# Nanobody variants against an Oscillospiraceae glutaredoxin

Target, glutaredoxin from Oscillospiraceae: MKATIYGTLICPDCVELKEWLGAHPEKIGWTWVDITESTQNLKDFLAVRDKSHVFDDVRAAGNIGIPCFVMENGQVVLDAEQACTMLDTAQGE

Starting nanobody, numbered sequentially along the chain: QVQLQESGGGLVQPGGSLRLSCAASGTILSRTSNGWYRQAPGKERELVASILRGGLPGYAESVEGRFTISRDNVKNTLYLQMNSLKPEDTAMYYCRDFRYQSWGQGTQVTVSS

Folding the sequences together gives this model.
């Protein structure tokens, strides 16, 4: 299973996550999208954030909601431990 | 200020085991992600094992199944259990806190017959 990960290295949580992912390069398929690198990247993230109910509390609190995982099957996950567990388990196939 | 102190390196024969320790101060390891890098002579540092703040581990392919990362939150100490050691595991091993981007001074592991 693969994931698209929205984030930015301005965000400390994203910095930690990206370094952790470095120990899994061959087992976890992921693509990093930096939402501060272009307006198109930001628009792509906002399309997910505006539609997904996973972000209900995030939107209410005025938070950004990164890092954000969008799985290949379309599932949106904000909890890094849950998302990485899902990706790691799928590699056992 | 974050300080990381590694220990437990040494000389070991192929197939042997070592446990590395990294005592931390100035950070709480259970509230950050952290891990172990290694650097062999003439090579770049490479990430060997890491652990998310909630405890999910990750390993480089070259060490998976042989190395185990763990963390003792009471002692604020990160560990690397290294089993079935091979000559290619010979390197200086460094502890790193990923949030504060801090390094220890390293501990040497030498695997030689």
């Amino acid at each position: 299973m693969k994931a698209t990960i929205y984030g930015t290295l301005i965000c400390p949580d994203c910095v930690e996550l990206k370094e952790w992912l470095g120990a899994h390069p061959e087992k976890i398929g992921w693509t990093w999208v930096d939402i501060t690198e272009s307006t198109q990247n930001l628009k792509d993230f906002l399309a997910v954030r505006d539609k997904s109910h996973v972000f209900d509390d995030v939107r209410a609190a005025g938070n950004i909601g990164i890092p954000c995982f969008v799985m290949e099957n379309g599932q949106v996950v904000l909890d890094a431990e849950q998302a990485c567990t899902m990706l790691d388990t799928a590699q056992g196939e | 200020q974050v300080q990381l102190q590694e220990s437990g390196g040494g000389l070991v024969q192929p197939g042997g085991s070592l446990r590395l320790s990294c005592a931390a101060s100035g950070t709480i390891l259970s509230r950050t992600s952290n891990g172990w890098y290694r650097q062999a002579p003439g090579k770049e540092r490479e990430l060997v094992a890491s652990i998310l703040r909630g405890g999910l581990p990750g390993y480089a392919e070259s060490v998976e199944g042989r190395f185990t990362i763990s963390r003792d939150n009471v002692k604020n100490t990160l560990y690397l259990q290294m089993n079935s050691l091979k000559p290619e595991d010979t390197a200086m091993y460094y502890c790193r806190d990923f949030r504060y981007q801090s390094w220890g001074q390293g501990t040497q592991v030498t695997v030689s017959s």

All structures and binding effects described here are computed, not measured.

## CDR1 and CDR3 at target Glu16

The first variant combines S33A in CDR1 with F98Y in CDR3, and predicted affinity falls sharply. In the starting design, binder Ser33 hydrogen-bonds to target Glu16 through both backbone and side chain, while binder Phe98 rests against target Glu16, Glu19 and Trp20. The mutations remove one hydroxyl and add another, but the variant has no reliable modelled pose to show which matters. The starting design remains the baseline.

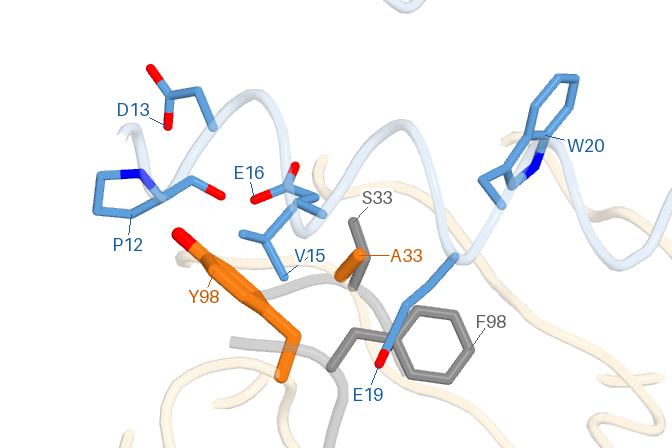
S33A and F98Y near target Glu16, Glu19 and Trp20, with old side chains in gray, new ones in orange and target residues in blue. Each close-up shows one of several predicted models, with close polar atoms joined by dashes; the text counts only contacts that most of the models share.

S33V alone leaves predicted affinity essentially unchanged. Binder Val33 keeps the backbone hydrogen bond to target Glu16 and trades the side-chain bond for packing against Glu16 and Trp20. Backbone bonds to target Ala23 and His24 are lost elsewhere. The serine hydroxyl appears replaceable, but the mutation is not carried forward.

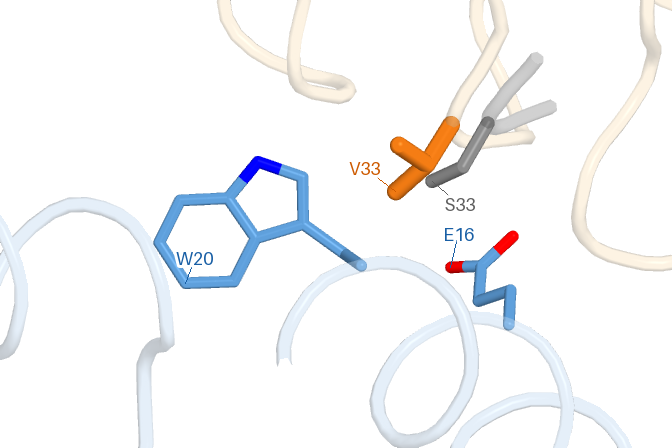
S33V with target Glu16 and Trp20.

## CDR2 around target Trp20, and the flanking loops

L52M, in CDR2, is predicted to improve binding. Binder Leu52 contacts target Trp20 and Glu81, and methionine extends this to Ala80 and Cys84. Its longer, flexible, nonpolar side chain plausibly fits better between Trp20 and the helix bearing Cys84. Binder Leu56 also gains packing on target Glu81, while binder Pro57 loses its backbone bond to target His24. This variant becomes the baseline.

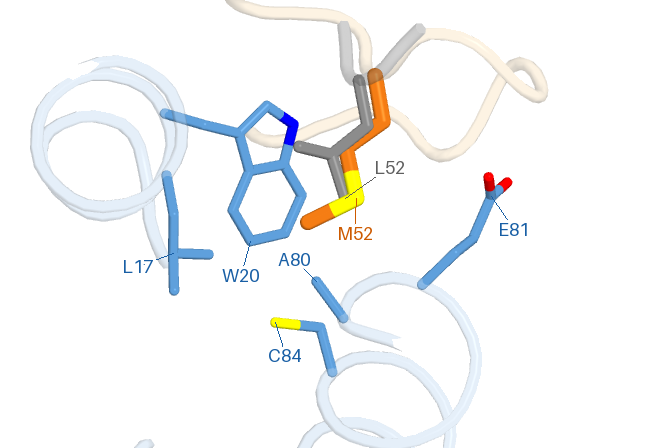
L52M with target Trp20, Ala80, Glu81 and Cys84.

Pairing Y59I in CDR2 with R99K in CDR3 makes little difference in silico. Binder residue 59 loses a backbone hydrogen bond to target Ala23. Binder Arg99 packs against target Pro12 and Glu16 and forms salt bridges with Asp13 and Glu16, whereas lysine only grazes Glu16. These losses do not account for the neutral outcome. Neither mutation is kept.

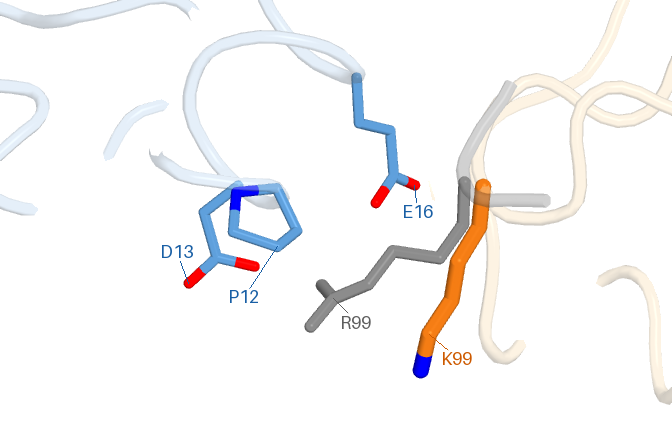
R99K with target Pro12, Asp13 and Glu16.

With M52Y, predicted affinity falls. Tyrosine still contacts target Trp20, Ala80 and Glu81, and reaches Leu17 in place of Cys84. Nearby, binder Ser50 loses its packing on Trp20 and its hydrogen bond to that residue's backbone. A rigid ring may fit this space less well than methionine and disturb its neighbours. Met52 stays.

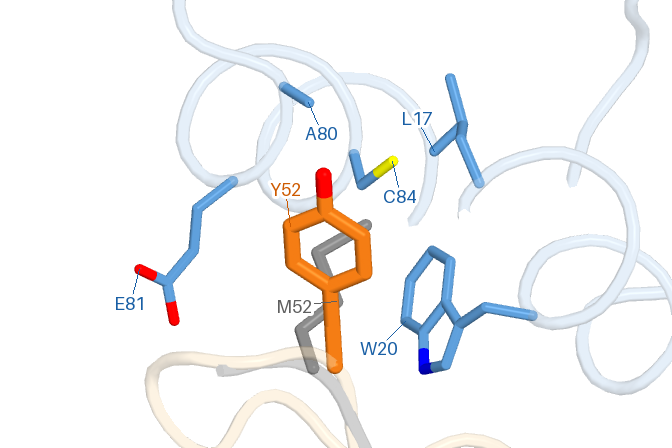
M52Y with target Leu17, Trp20, Ala80, Glu81 and Cys84.

The CDR2 pair I51V and G55L is predicted to impair binding severely. Binder residue 51 has only marginal contact with target Trp20 in either form. Leu55 replaces the glycine's backbone hydrogen bond to target Glu81 with packing. Binder Ser50 loses its hydrogen bonds to Trp20, and framework Leu47 leaves target Gly22. Glycine permits backbone angles that leucine disfavors, so the loop may be reshaped, although I51V could contribute. The baseline is unchanged.

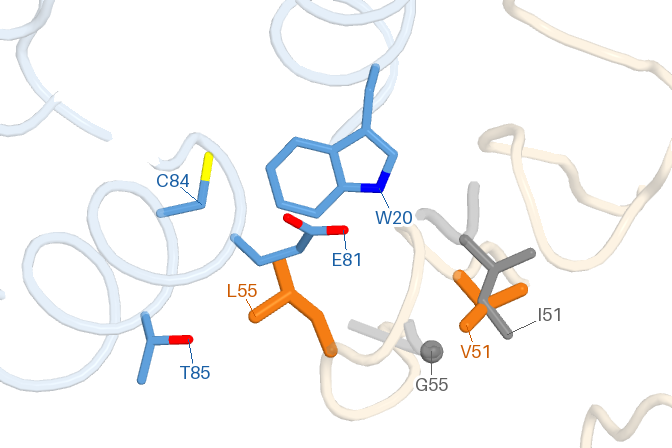
I51V and G55L near target Trp20, Glu81 and Cys84.

S33A together with the reversion M52L underperforms in silico. Binder Ala33 retains packing and a backbone bond at target Glu16 but has no side-chain hydrogen bond, and Leu52 gives up target Ala80 and Cys84. The result agrees with the earlier advantage of methionine and leaves the cost of alanine uncertain. Both mutations are discarded.

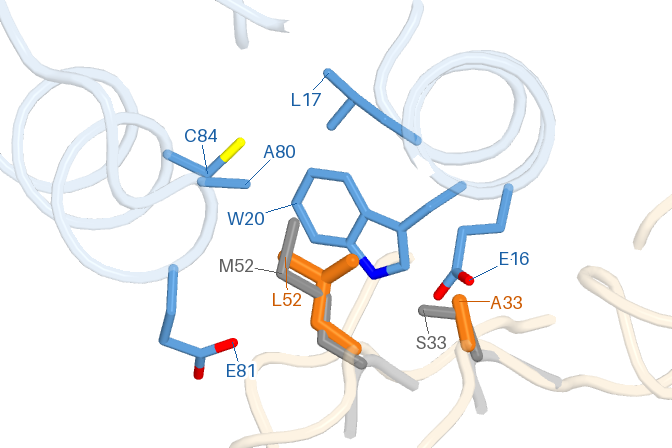
S33A and M52L with target Glu16, Trp20, Ala80 and Cys84.

## The acidic face at target Glu16 and Glu19

When S33H in CDR1 is combined with R96K in CDR3, predicted affinity rises. Binder His33 keeps the backbone bond and packing at target Glu16, though not the serine's side-chain bond. Lys96, like arginine, packs against target Glu19 and pairs with its negative charge. Binder Gln101 gains a hydrogen bond to Glu19, perhaps because the slimmer lysine leaves room. The benefit cannot be assigned to either mutation, and both enter the baseline.

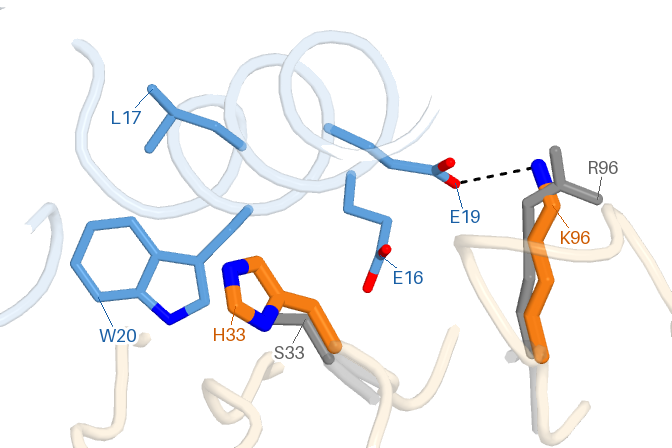
S33H and R96K with target Glu16, Glu19 and Trp20.

## The CDR2 turn and its adjoining strands

G54I with L56S underperforms by a wide margin in silico. In the baseline, binder Gly54 forms a backbone hydrogen bond to target Glu81. Binder Leu56 covers target Trp20, Glu81 and Cys84, and its backbone bonds to Trp20 and Glu81. No dependable complex is predicted for the variant. Branched isoleucine may strain the turn, and serine offers much less nonpolar surface than leucine. Neither is retained.

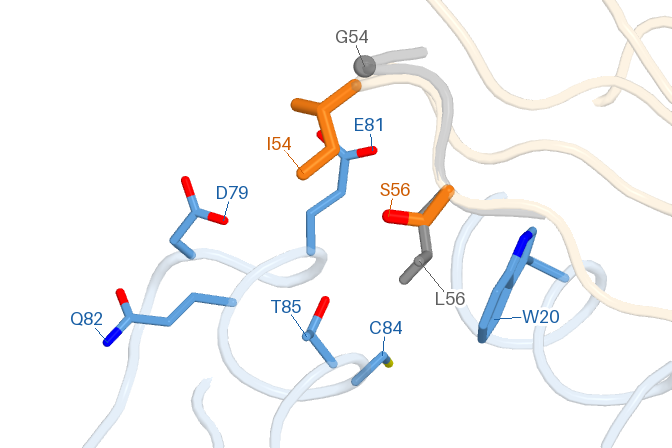
G54I and L56S, laid onto the earlier design's pose, near target Trp20, Glu81 and Cys84.

Predicted affinity drops steeply with the CDR2 mutations S50F and I51S. Binder Ser50 lies against target Trp20 and hydrogen-bonds to both its backbone and its side chain. Phenylalanine cannot make those bonds and may be too large, while I51S removes a nonpolar side chain that could support the loop. The variant's pose is too uncertain to test either idea, and the baseline stands.

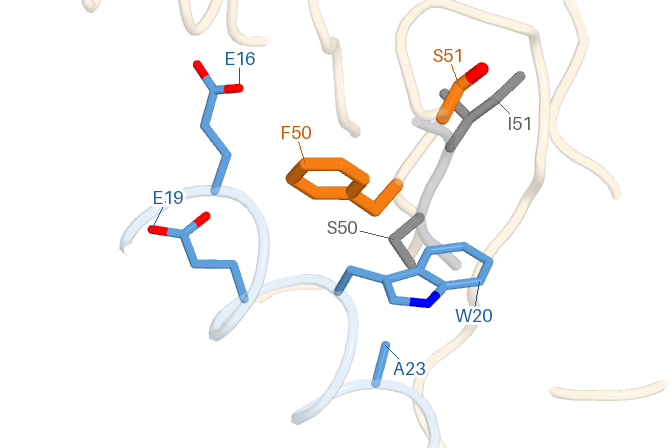
S50F and I51S near target Glu19, Trp20 and Ala23.

L56P combined with Y59I is predicted to impair binding greatly, and the model finds no convincing placement. Proline lacks a backbone NH, restricts the loop and cannot reach as far as binder Leu56 does over target Trp20 and Cys84. Binder Tyr59 only brushes target Ala23 and His24 in this baseline. Because Y59I appeared in an earlier neutral variant, L56P is the likelier cause, though it is not tested alone. Both are dropped.

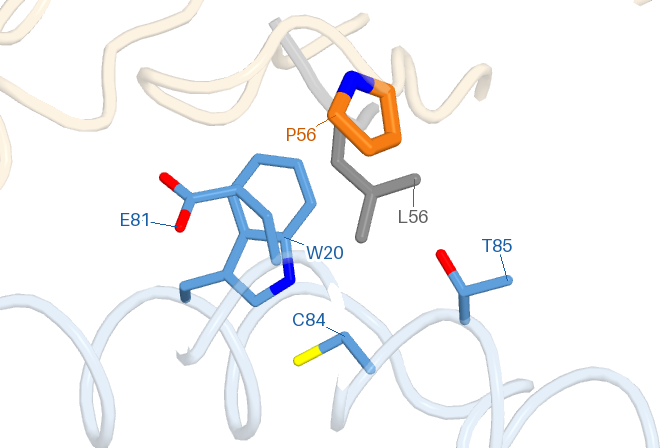
L56P with target Trp20, Glu81 and Cys84.

With T32H in CDR1 and G58S in CDR2, the design strongly outperforms the baseline in silico. Both binder positions previously lay at the margin of contact. His32 now packs against target Glu16, and Ser58 against target Trp20. Meanwhile, binder Gly54 and Gly55 lose their backbone bonds to target Glu81, and Ser50 loses its bond to the Trp20 side chain while keeping the one to its backbone. Closer packing on the Glu16–Trp20 helix may outweigh these losses, but the two contributions are not separated. This variant becomes the baseline.

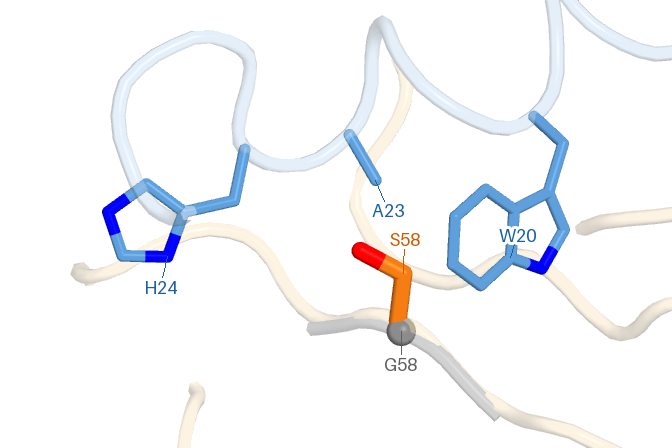
G58S with target Trp20, Ala23 and His24.

The reversion S58G, paired with F98Y, lowers predicted affinity substantially. Gly58 gives up the serine's packing on target Trp20, and binder Ser50 loses its bond to the Trp20 backbone. Binder Tyr98 contacts the same target residues as phenylalanine, Glu16, Glu19 and Trp20, so the contacts reveal no specific penalty for its hydroxyl. Ser58 and Phe98 are kept.

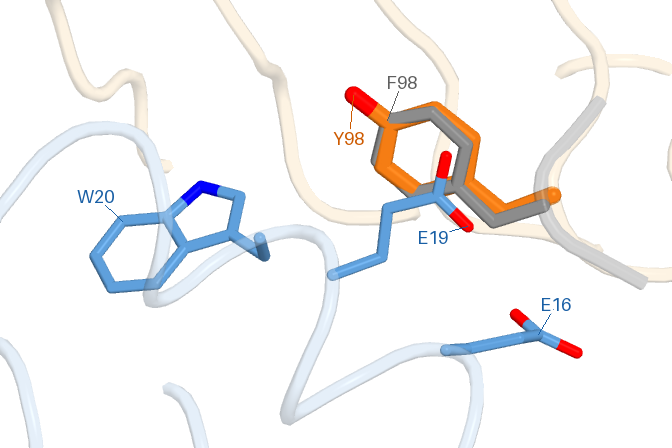
F98Y with target Glu16, Glu19 and Trp20.

S50E on its own is predicted to impair binding severely and yields no trustworthy pose. It replaces the small binder residue bonded to the backbone of target Trp20 with a longer, negatively charged one. Glutamate cannot normally donate a hydrogen bond to a carbonyl, and it would sit near target Glu19. Together with the S50F variant, this suggests a tight site suited to a small hydrogen-bond donor. Ser50 remains.

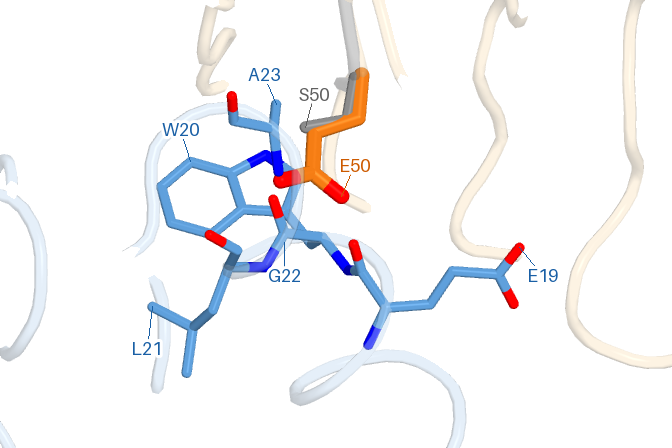
S50E, laid onto the earlier design's pose, near target Glu19, Trp20 and Ala23.

## Charged and aromatic contacts along the Glu16 helix

R53N in CDR2, with the reversion K96R, causes a large fall in predicted affinity. Binder Arg53 forms salt bridges with target Asp13 and Glu16, whereas the shorter, neutral asparagine makes no consistent contact. Residue 96 pairs with target Glu19 as either lysine or arginine. The lost charge at 53 is the more evident explanation, but K96R also undoes part of an earlier favorable pair. The baseline is retained.

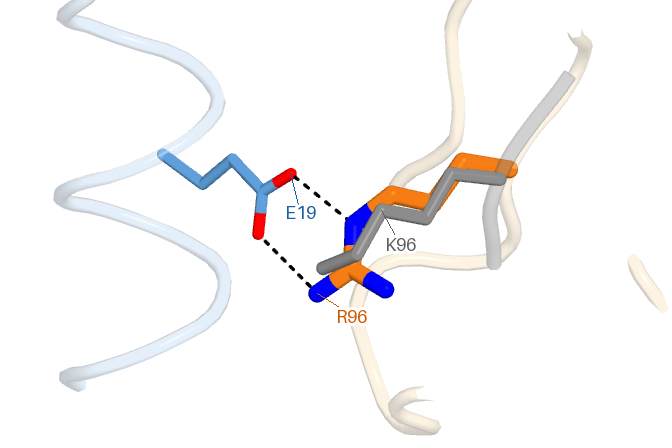
K96R with target Glu19.

H33A with F98Y markedly underperforms in silico. Binder Ala33 preserves the backbone bond and packing at target Glu16, but Tyr98 no longer packs against target Trp20. Binder His32 and Arg53 lose their hold on Glu16, and Ser50 loses its bond to the Trp20 backbone. New hydrogen bonds from binder Ser58 to Trp20 apparently do not compensate. The pattern suggests a shift along the helix that either mutation could cause, and neither is adopted.

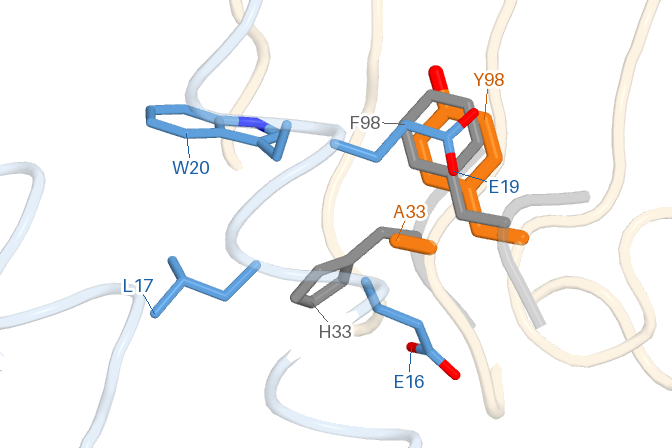
H33A and F98Y with target Glu16, Glu19 and Trp20.

## CDR2 near the target His24 loop

The CDR2 pair P57K and Y59F is predicted to impair binding heavily. Binder residue 57 scarcely meets target Trp20 in either form, and Phe59 loses the tyrosine's backbone bond to target His24. Binder Ser50 and Leu56 both lose hydrogen bonds to Trp20, and Leu47 leaves target Gly22, although Gly54 and Gly55 regain their bonds to target Glu81. Proline may help hold CDR2 in shape, but its role is not isolated. The baseline is unchanged.

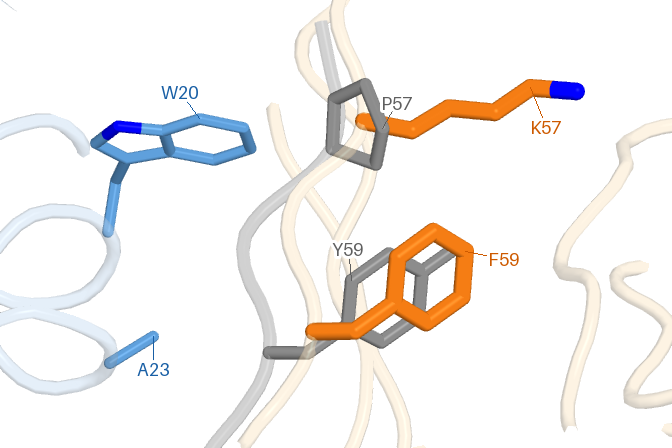
P57K and Y59F near target Trp20 and Ala23.

## The resulting design and the target's preferences

The best design carries T32H, S33H, L52M, G58S and R96K. It far outperforms the starting nanobody in silico, and its interface is predicted with confidence.

Final sequence: QVQLQESGGGLVQPGGSLRLSCAASGTILSRHHNGWYRQAPGKERELVASIMRGGLPSYAESVEGRFTISRDNVKNTLYLQMNSLKPEDTAMYYCKDFRYQSWGQGTQVTVSS

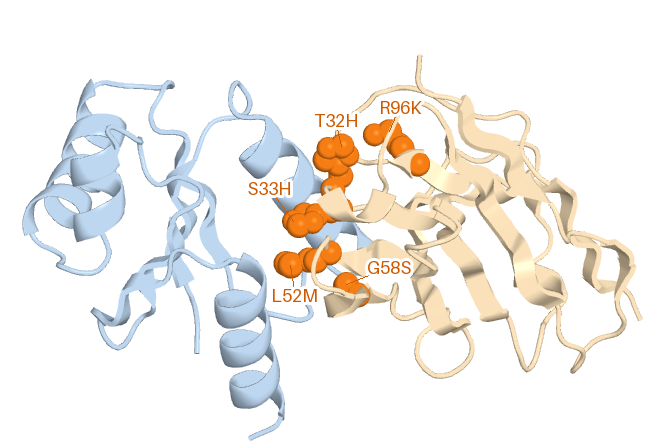
The final complex, with the target in pale blue, the binder in pale orange and side chains that differ from the start as orange spheres.

The predictions favor a binder that closely surrounds target Trp20. Flexible, nonpolar Met52 and aliphatic Leu56 span the surface from Trp20 to target Glu81 and Cys84, while small Ser50 and Ser58 and aromatic Phe98 pack against the tryptophan. The hydrogen bond from Ser50 to the Trp20 backbone disappears in several underperforming variants and seems more valuable than the bonds from binder Gly54 and Gly55 to Glu81.

On the target's acidic face, the predictions favor positive side chains: binder Arg53 at Asp13 and Glu16, and Lys96 at Glu19. Binder Arg99 also pairs with Asp13 and Glu16, though a variant with lysine there is tolerated. Binder His32 and His33 pack on Glu16, each introduced alongside another mutation. At the edge, framework Tyr37, Leu47, Ala60 and Glu64 meet target Glu19, Gly22, Ala23 and Lys27, respectively, and none is varied.

Single mutations argue against glutamate at binder position 50 and tyrosine at 52. With less certainty, paired mutations argue against bulk at 50, 54 or 55, serine or proline at 56, and loss of Arg53 or Pro57. Every variant with alanine at 33 or tyrosine at 98 also underperforms in silico, although neither is tested alone.